# A minibinder against a PepSY domain-containing protein

The target was a PepSY domain-containing protein from unclassified Nitrososphaerota, or possibly one domain of it: MQKFGEKDTKLNEFPGKAENIEVHKAIDTARRFLEQYNSAIVFRSANLEEKTWVIMMNVGLVPERVIRVRINSENGKILGYTQ

The starting design was a helical minibinder of 85 residues: SRRERRRRLLRRGRRIARRLLRAYRQSSPRQRRRLVRDAAGMFSPRNRRRVYRVMRELARDPDLEEPAREELAEIFADLLEEMAQ

Computed backbone of the complex, before any changes:
Amino acid sequence: MQKFGEKDTKLNEFPGKAENIEVHKAIDTARRFLEQYNSAIVFRSANLEEKTWVIMMNVGLVPERVIRVRINSENGKILGYTQ
Amino acid sequence: SRRERRRRLLRRGRRIARRLLRAYRQSSPRQRRRLVRDAAGMFSPRNRRRVYRVMRELARDPDLEEPAREELAEIFADLLEEMAQ
Repeated sequence: MQKFGEKDTKLNEFPGKAENIEVHKAIDTARRFLEQYNSAIVFRSANLEEKTWVIMMNVGLVPERVIRVRINSENGKILGYTQ
Repeated sequence: SRRERRRRLLRRGRRIARRLLRAYRQSSPRQRRRLVRDAAGMFSPRNRRRVYRVMRELARDPDLEEPAREELAEIFADLLEEMAQ
């Protein structure tokens, strides 16, 4: 019966159907990612484009740059970023 | 001119200070310490007068409310202390 069907794994705690993660979770994910290499980070905007959160951040003091972080809206994984 | 150059440097300093404030407000205490340390590293020890000058200009900035001015004063005090180390 159960040999790898043990219910103690956290994989079984997810709903059977994915929903969009909260925008604040996406923003936090983008911030934690950018904090690895940047100390000055300012949130600008968050937009949901189909199944992708597009999080726009200002990074740096001199110069100040805009970075867009794309996050899968269902699982919260970072898909990429552009400047 | 000398006066025009001074005005440009002060405008630039105000822009940087506003960016610093915005980042600081959105940062955790740990990230704030890192932010101040990195900002201090952008200045030579000779820039203390420039920092004081920017602080004075921001104290009179009509676009800043008093809570923002108080928070900037706190940031600049931390910045000046870090620069002295």

The site had a polar side, formed by the target's helical residues R31 and E35 and loop residues N38 and S39. It continued across target A40 and the strand residue V42 to a loop carrying hydrophobic L61 and V62 and acidic E64. The binder initially met this surface with its first two helices.

All structures and mutation effects described here came from computational prediction, and none was measured. Each variant was built on the running best and compared with it. Residues belong to the binder unless marked as the target's.

## Helices 1 and 2 across the site

The first variant was R19H/R34Y. In helix 1, R19 had rested against target L61 and E64, with a hydrogen bond to the backbone of the first and a salt bridge to the second. In helix 2, R34 had hydrogen-bonded to the target's E35 backbone and touched its S39. The modelled interaction got weaker. H19 contacted target V42, L61 and E64 and hydrogen-bonded to the target's E64 and G60 backbone, whereas Y34 only grazed target S39. Losing either arginine's polar contacts could have been responsible.

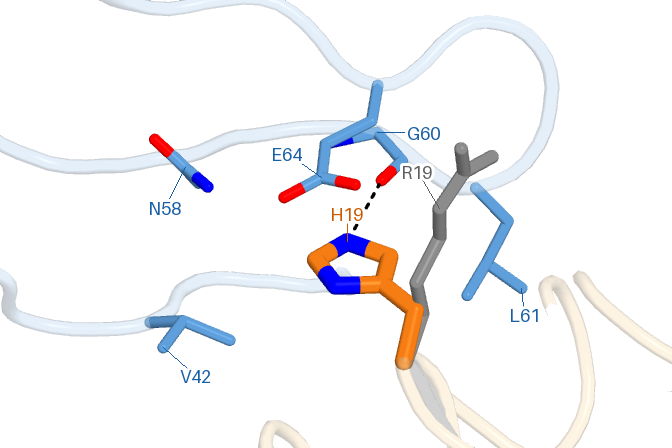
R19H is shown with the old side chain in gray, the new one in orange, and target V42, N58, G60, L61 and E64 in blue. Dashes in these pictures mark polar contacts in a single prediction; only those that persist from model to model count as bonds in the text.

Q26D/A39Q replaced a helix 1 glutamine that lay against target V42 and hydrogen-bonded to the target's R31 and F43 backbone, along with a helix 2 alanine that just reached target L61. The pair was predicted to destabilize the complex greatly, and the binder could not be placed reliably. Aspartate might seem suited to a nearby arginine, but it is shorter than glutamine and lacks its amide donor. Crowding by Q39 was also possible.

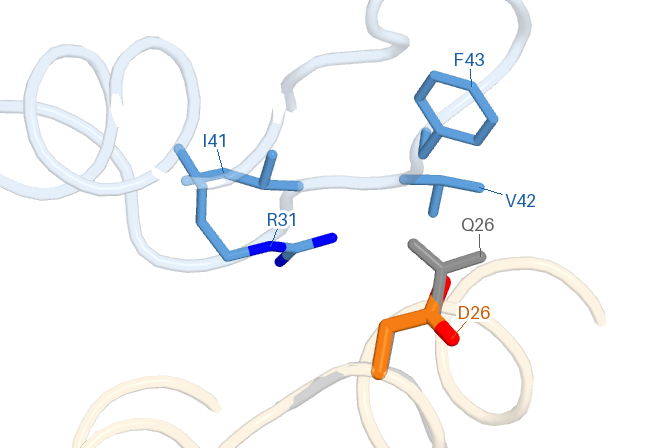
Q26D is overlaid on the earlier pose beside target R31, I41, V42 and F43.

R19W/D38H changed the arginine facing target L61 and E64 and a helix 2 aspartate hydrogen-bonded to target S39. The calculation strongly disfavored it and gave no dependable binding geometry. The bulky indole may have fitted poorly, or histidine may have been a poor substitute for a carboxylate next to the serine.

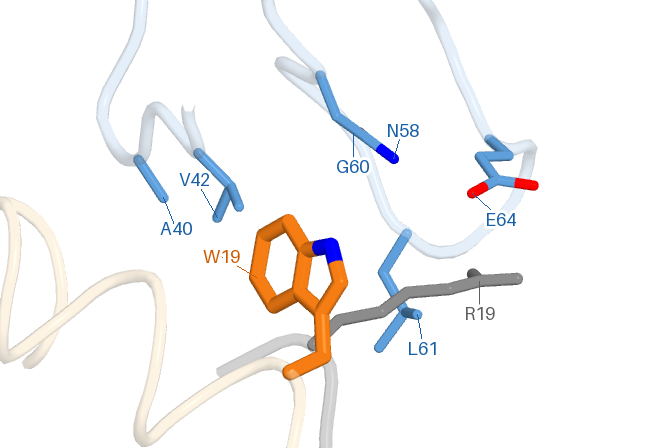
R19W appears with target V42, N58, L61 and E64.

In A23L/R34L, leucines replaced the helix 1 alanine resting on target A40 and the arginine contacting target E35 and S39. Predicted binding weakened sharply, leaving the new contacts uncertain. L34 could not donate a side-chain hydrogen bond and L23 may have lacked room, but their effects were not separated.

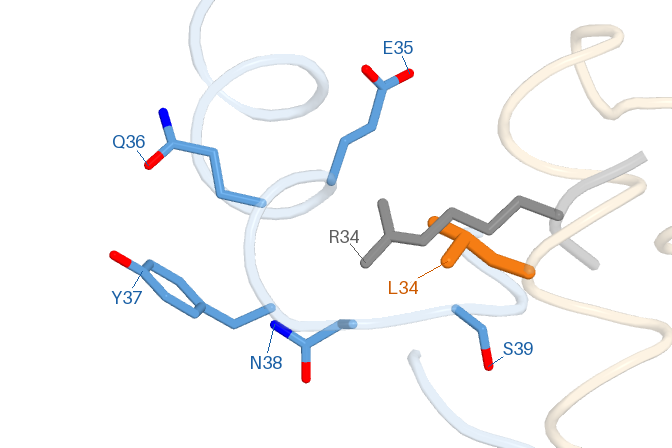
R34L is shown beside target E35 through S39.

L20M/L35H altered two nonpolar contacts, L20 in helix 1 against target L61 and L35 in helix 2 against target A40. It was computed to be highly unfavorable, and no trustworthy arrangement emerged. Burying a polar histidine could have been costly, as could exchanging a branched leucine for flexible methionine.

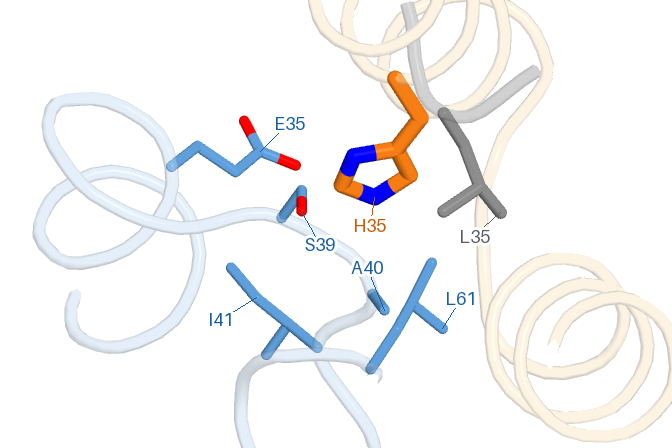
L35H appears with target E35, S39, A40, I41 and L61.

A23F/D38G changed the residues touching target A40 and S39, respectively. The modelled interaction became far weaker, with the binder's position unresolved. A phenyl ring may have obstructed the close approach that alanine allowed, while glycine removed a hydrogen-bonding side chain and may have loosened helix 2.

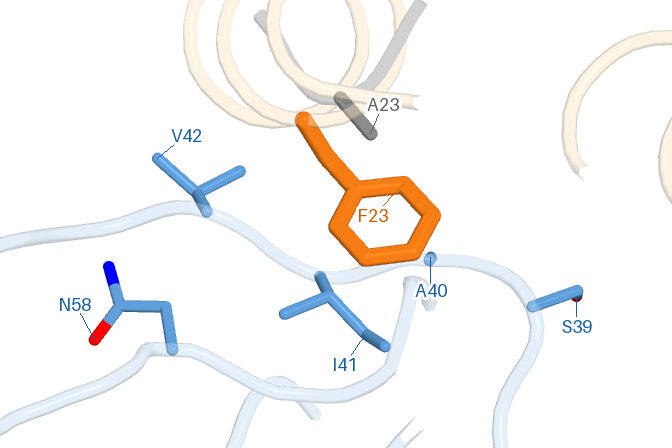
A23F is overlaid on the earlier pose near target S39, A40, V42 and N58.

The single mutation L20D put a carboxylate where leucine had met target L61. It was predicted to weaken binding severely. No contacts could be assigned with confidence, but the likely cost was stripping water from a charge beside a hydrophobic side chain while also giving up a nonpolar contact.

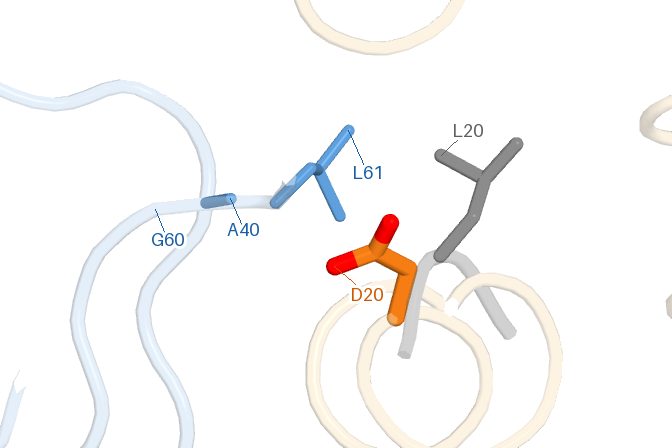
L20D is overlaid on the earlier pose with target A40, G60 and L61.

A23V/Q26A enlarged the residue on target A40 and shortened the one reaching target R31, V42 and F43. This variant was heavily disfavored by the calculation and had no well-defined pose. Alanine could not supply the glutamine's hydrogen bonds, and beta-branched valine may have suited neither the helix nor the available space.

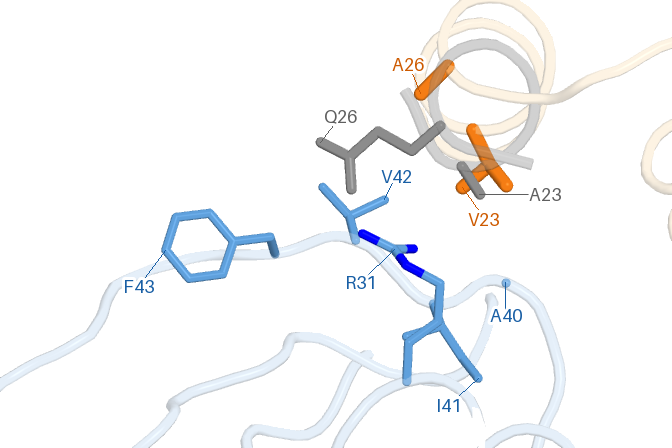
A23V and Q26A are shown with target R31, A40, I41, V42 and F43.

## Positions outside the contact surface

R46G, still made on the starting design, removed a helix 3 side chain that had no persistent contact with the target. Predicted binding was essentially unchanged. Glycine made no lasting contact either, consistent with a position that mattered little to the interface, and the mutation was not kept.

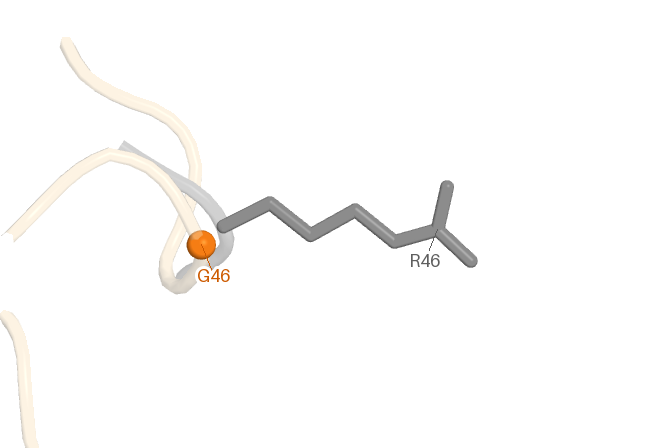
R46G is shown with no target residue near enough to draw.

D63E/P67E changed a loop residue and a helix 4 residue, neither in regular contact with the target. The pair was predicted to stabilize the complex and was carried forward as the running best. Neither glutamate engaged the target steadily, so contacts did not explain the gain. Replacing proline may have improved helix 4, although that mutation was not tested alone.

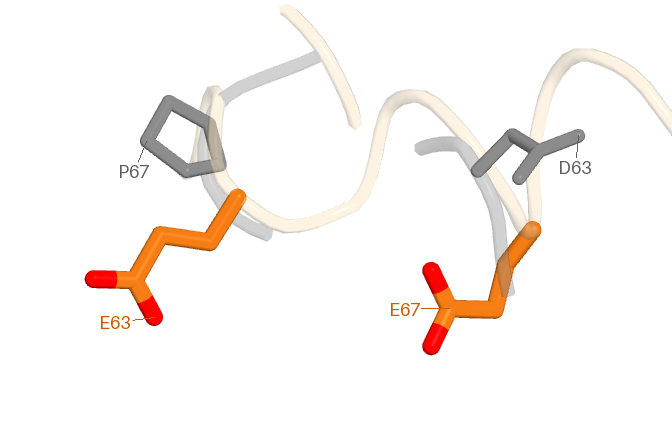
D63E and P67E are shown with the old binder overlaid on the new pose and no target residue close enough to draw.

## Contacts with the target's strand and flanking loops

Q26Y introduced an aromatic ring where glutamine had touched target V42 and hydrogen-bonded to target R31 and F43. The modelled interaction got much weaker. Tyrosine only brushed target R31, and a new contact between I16 and target L61 did not compensate. The loss of the amide's hydrogen bonds was a likely cause.

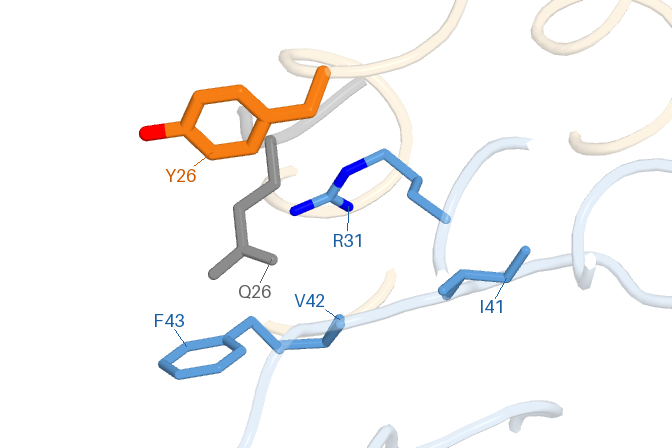
Q26Y appears beside target R31, I41, V42 and F43.

R19M replaced the arginine that, in the running best, hydrogen-bonded to the target's L61 backbone and formed a salt bridge with its E64. The change was computed to be unfavorable. Methionine lay against those same two residues without either polar interaction, and apparently added too little packing to offset their loss.

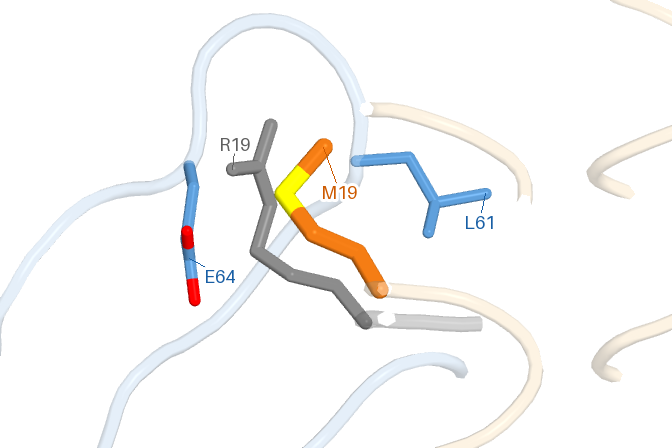
R19M is shown with target L61 and E64.

Q26M offered a nonpolar side chain of similar length to the glutamine spanning target R31, V42 and F43. Predicted binding fell steeply, and the binder's placement was unreliable. Together with Q26Y, this suggested that the position depended on the amide's hydrogen bonding and that filling the space was insufficient.

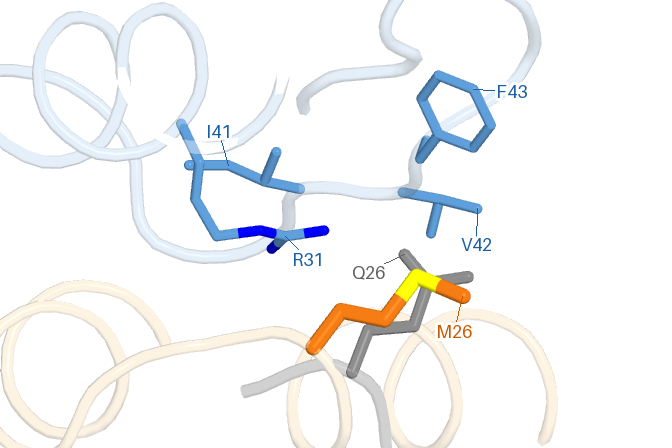
Q26M is overlaid on the earlier pose near target R31, V42 and F43.

Q26I/D38A changed hydrogen-bonding residues on both helices, the partners of target R31 and F43 and of target S39. It was predicted to destabilize the complex markedly, and no credible pose was found. Stripping polar partners from this side of the site was the probable cause, though the contribution of D38A remained unknown.

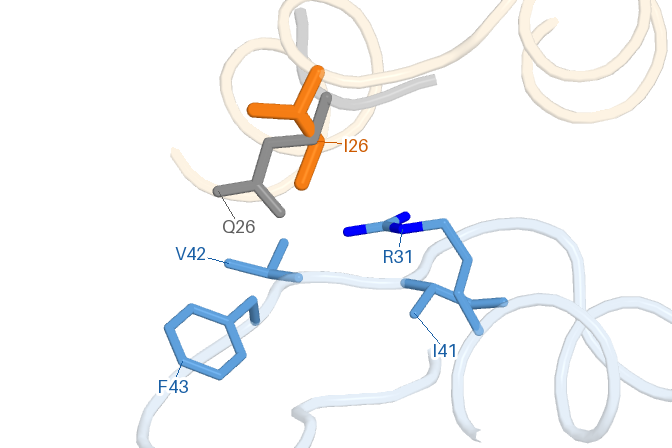
Q26I is overlaid on the earlier pose with target R31, V42 and F43.

L20R/R34H replaced the leucine on target L61 and the arginine that now hydrogen-bonded to the backbones of target E35 and N38 while touching target S39. The calculation disfavored it by a wide margin, and its contacts could not be resolved. As with L20D, a charge may have been poorly tolerated beside target L61. Histidine may also have been too short to reach the backbone carbonyls.

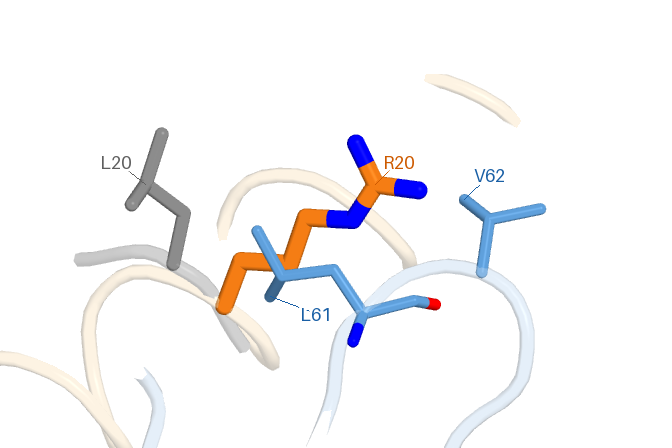
L20R is overlaid on the earlier pose beside target L61 and V62.

## Helix 1 at the target's L61 loop

R19L placed a branched hydrocarbon where arginine had bonded to the target's L61 backbone and E64. The modelled interaction got stronger, and the mutation joined D63E/P67E in the running best. Leucine nestled against target V42, N58, L61 and E64. Elsewhere, R15 formed a salt bridge with target E64, and F76 in helix 4 gained a contact with target V62. Broader packing and a replacement salt bridge, neither seen with methionine, may explain why the two nonpolar residues fared differently.

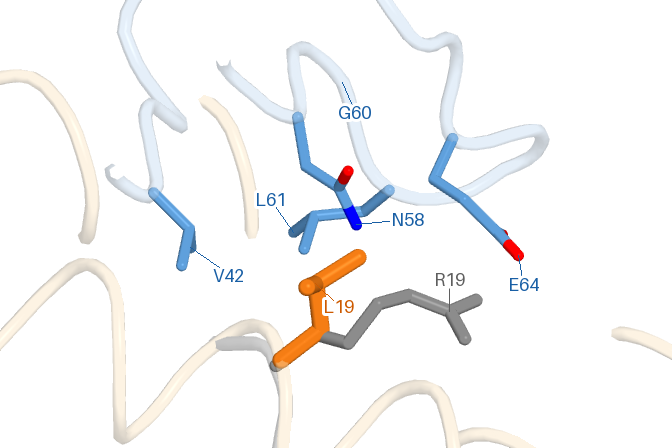
R19L appears among target V42, N58, G60, L61 and E64.

L19K put a positive charge in place of the leucine contacting target V42, N58, L61 and E64. It was predicted to weaken binding greatly. Lysine made only glancing contact with target L61 and E64. R15 lost its salt bridge, and R34 lost both its hydrogen bond to the target's N38 backbone and its contact with target S39. A flexible, charged side chain probably failed to reproduce leucine's fit, and the losses on helix 2 suggested that the binder had shifted.

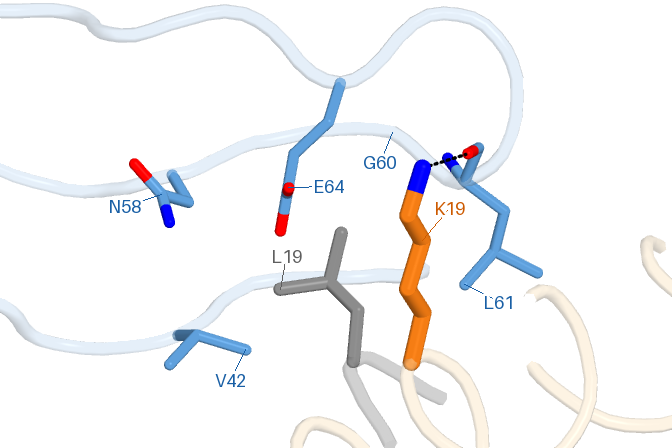
L19K is shown with target V42, N58, G60, L61 and E64.

## The interface as a whole

The best design was R19L/D63E/P67E, whose modelled interaction was far stronger than that of the start: SRRERRRRLLRRGRRIARLLLRAYRQSSPRQRRRLVRDAAGMFSPRNRRRVYRVMRELARDPELEEEAREELAEIFADLLEEMAQ

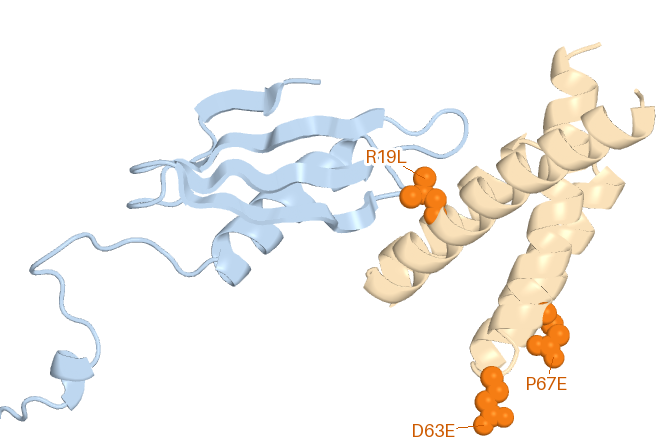
The final complex is shown with the target in pale blue, the binder in pale orange and the mutated side chains as orange spheres.

The predictions favored a nonpolar face over the target's A40, V42, L61 and V62. L19 and L20 had the most direct support, and I16, A23, L35, M42, F76 and M83 extended that face. At position 19, leucine did best, with R15 pairing with target E64, while methionine and lysine were disfavored. Charge at position 20 was something to avoid.

On the polar side, the predictions favored glutamine at position 26, bridging the target's R31 and F43 backbone. Every variant that replaced it fared far worse. They also pointed toward a small residue at 23, arginine at 34 for the target's backbone carbonyls, leucine at 35 and aspartate at 38 for target S39, although these positions were changed only in double mutants. Away from the interface, the calculation favored keeping E63 and E67 together.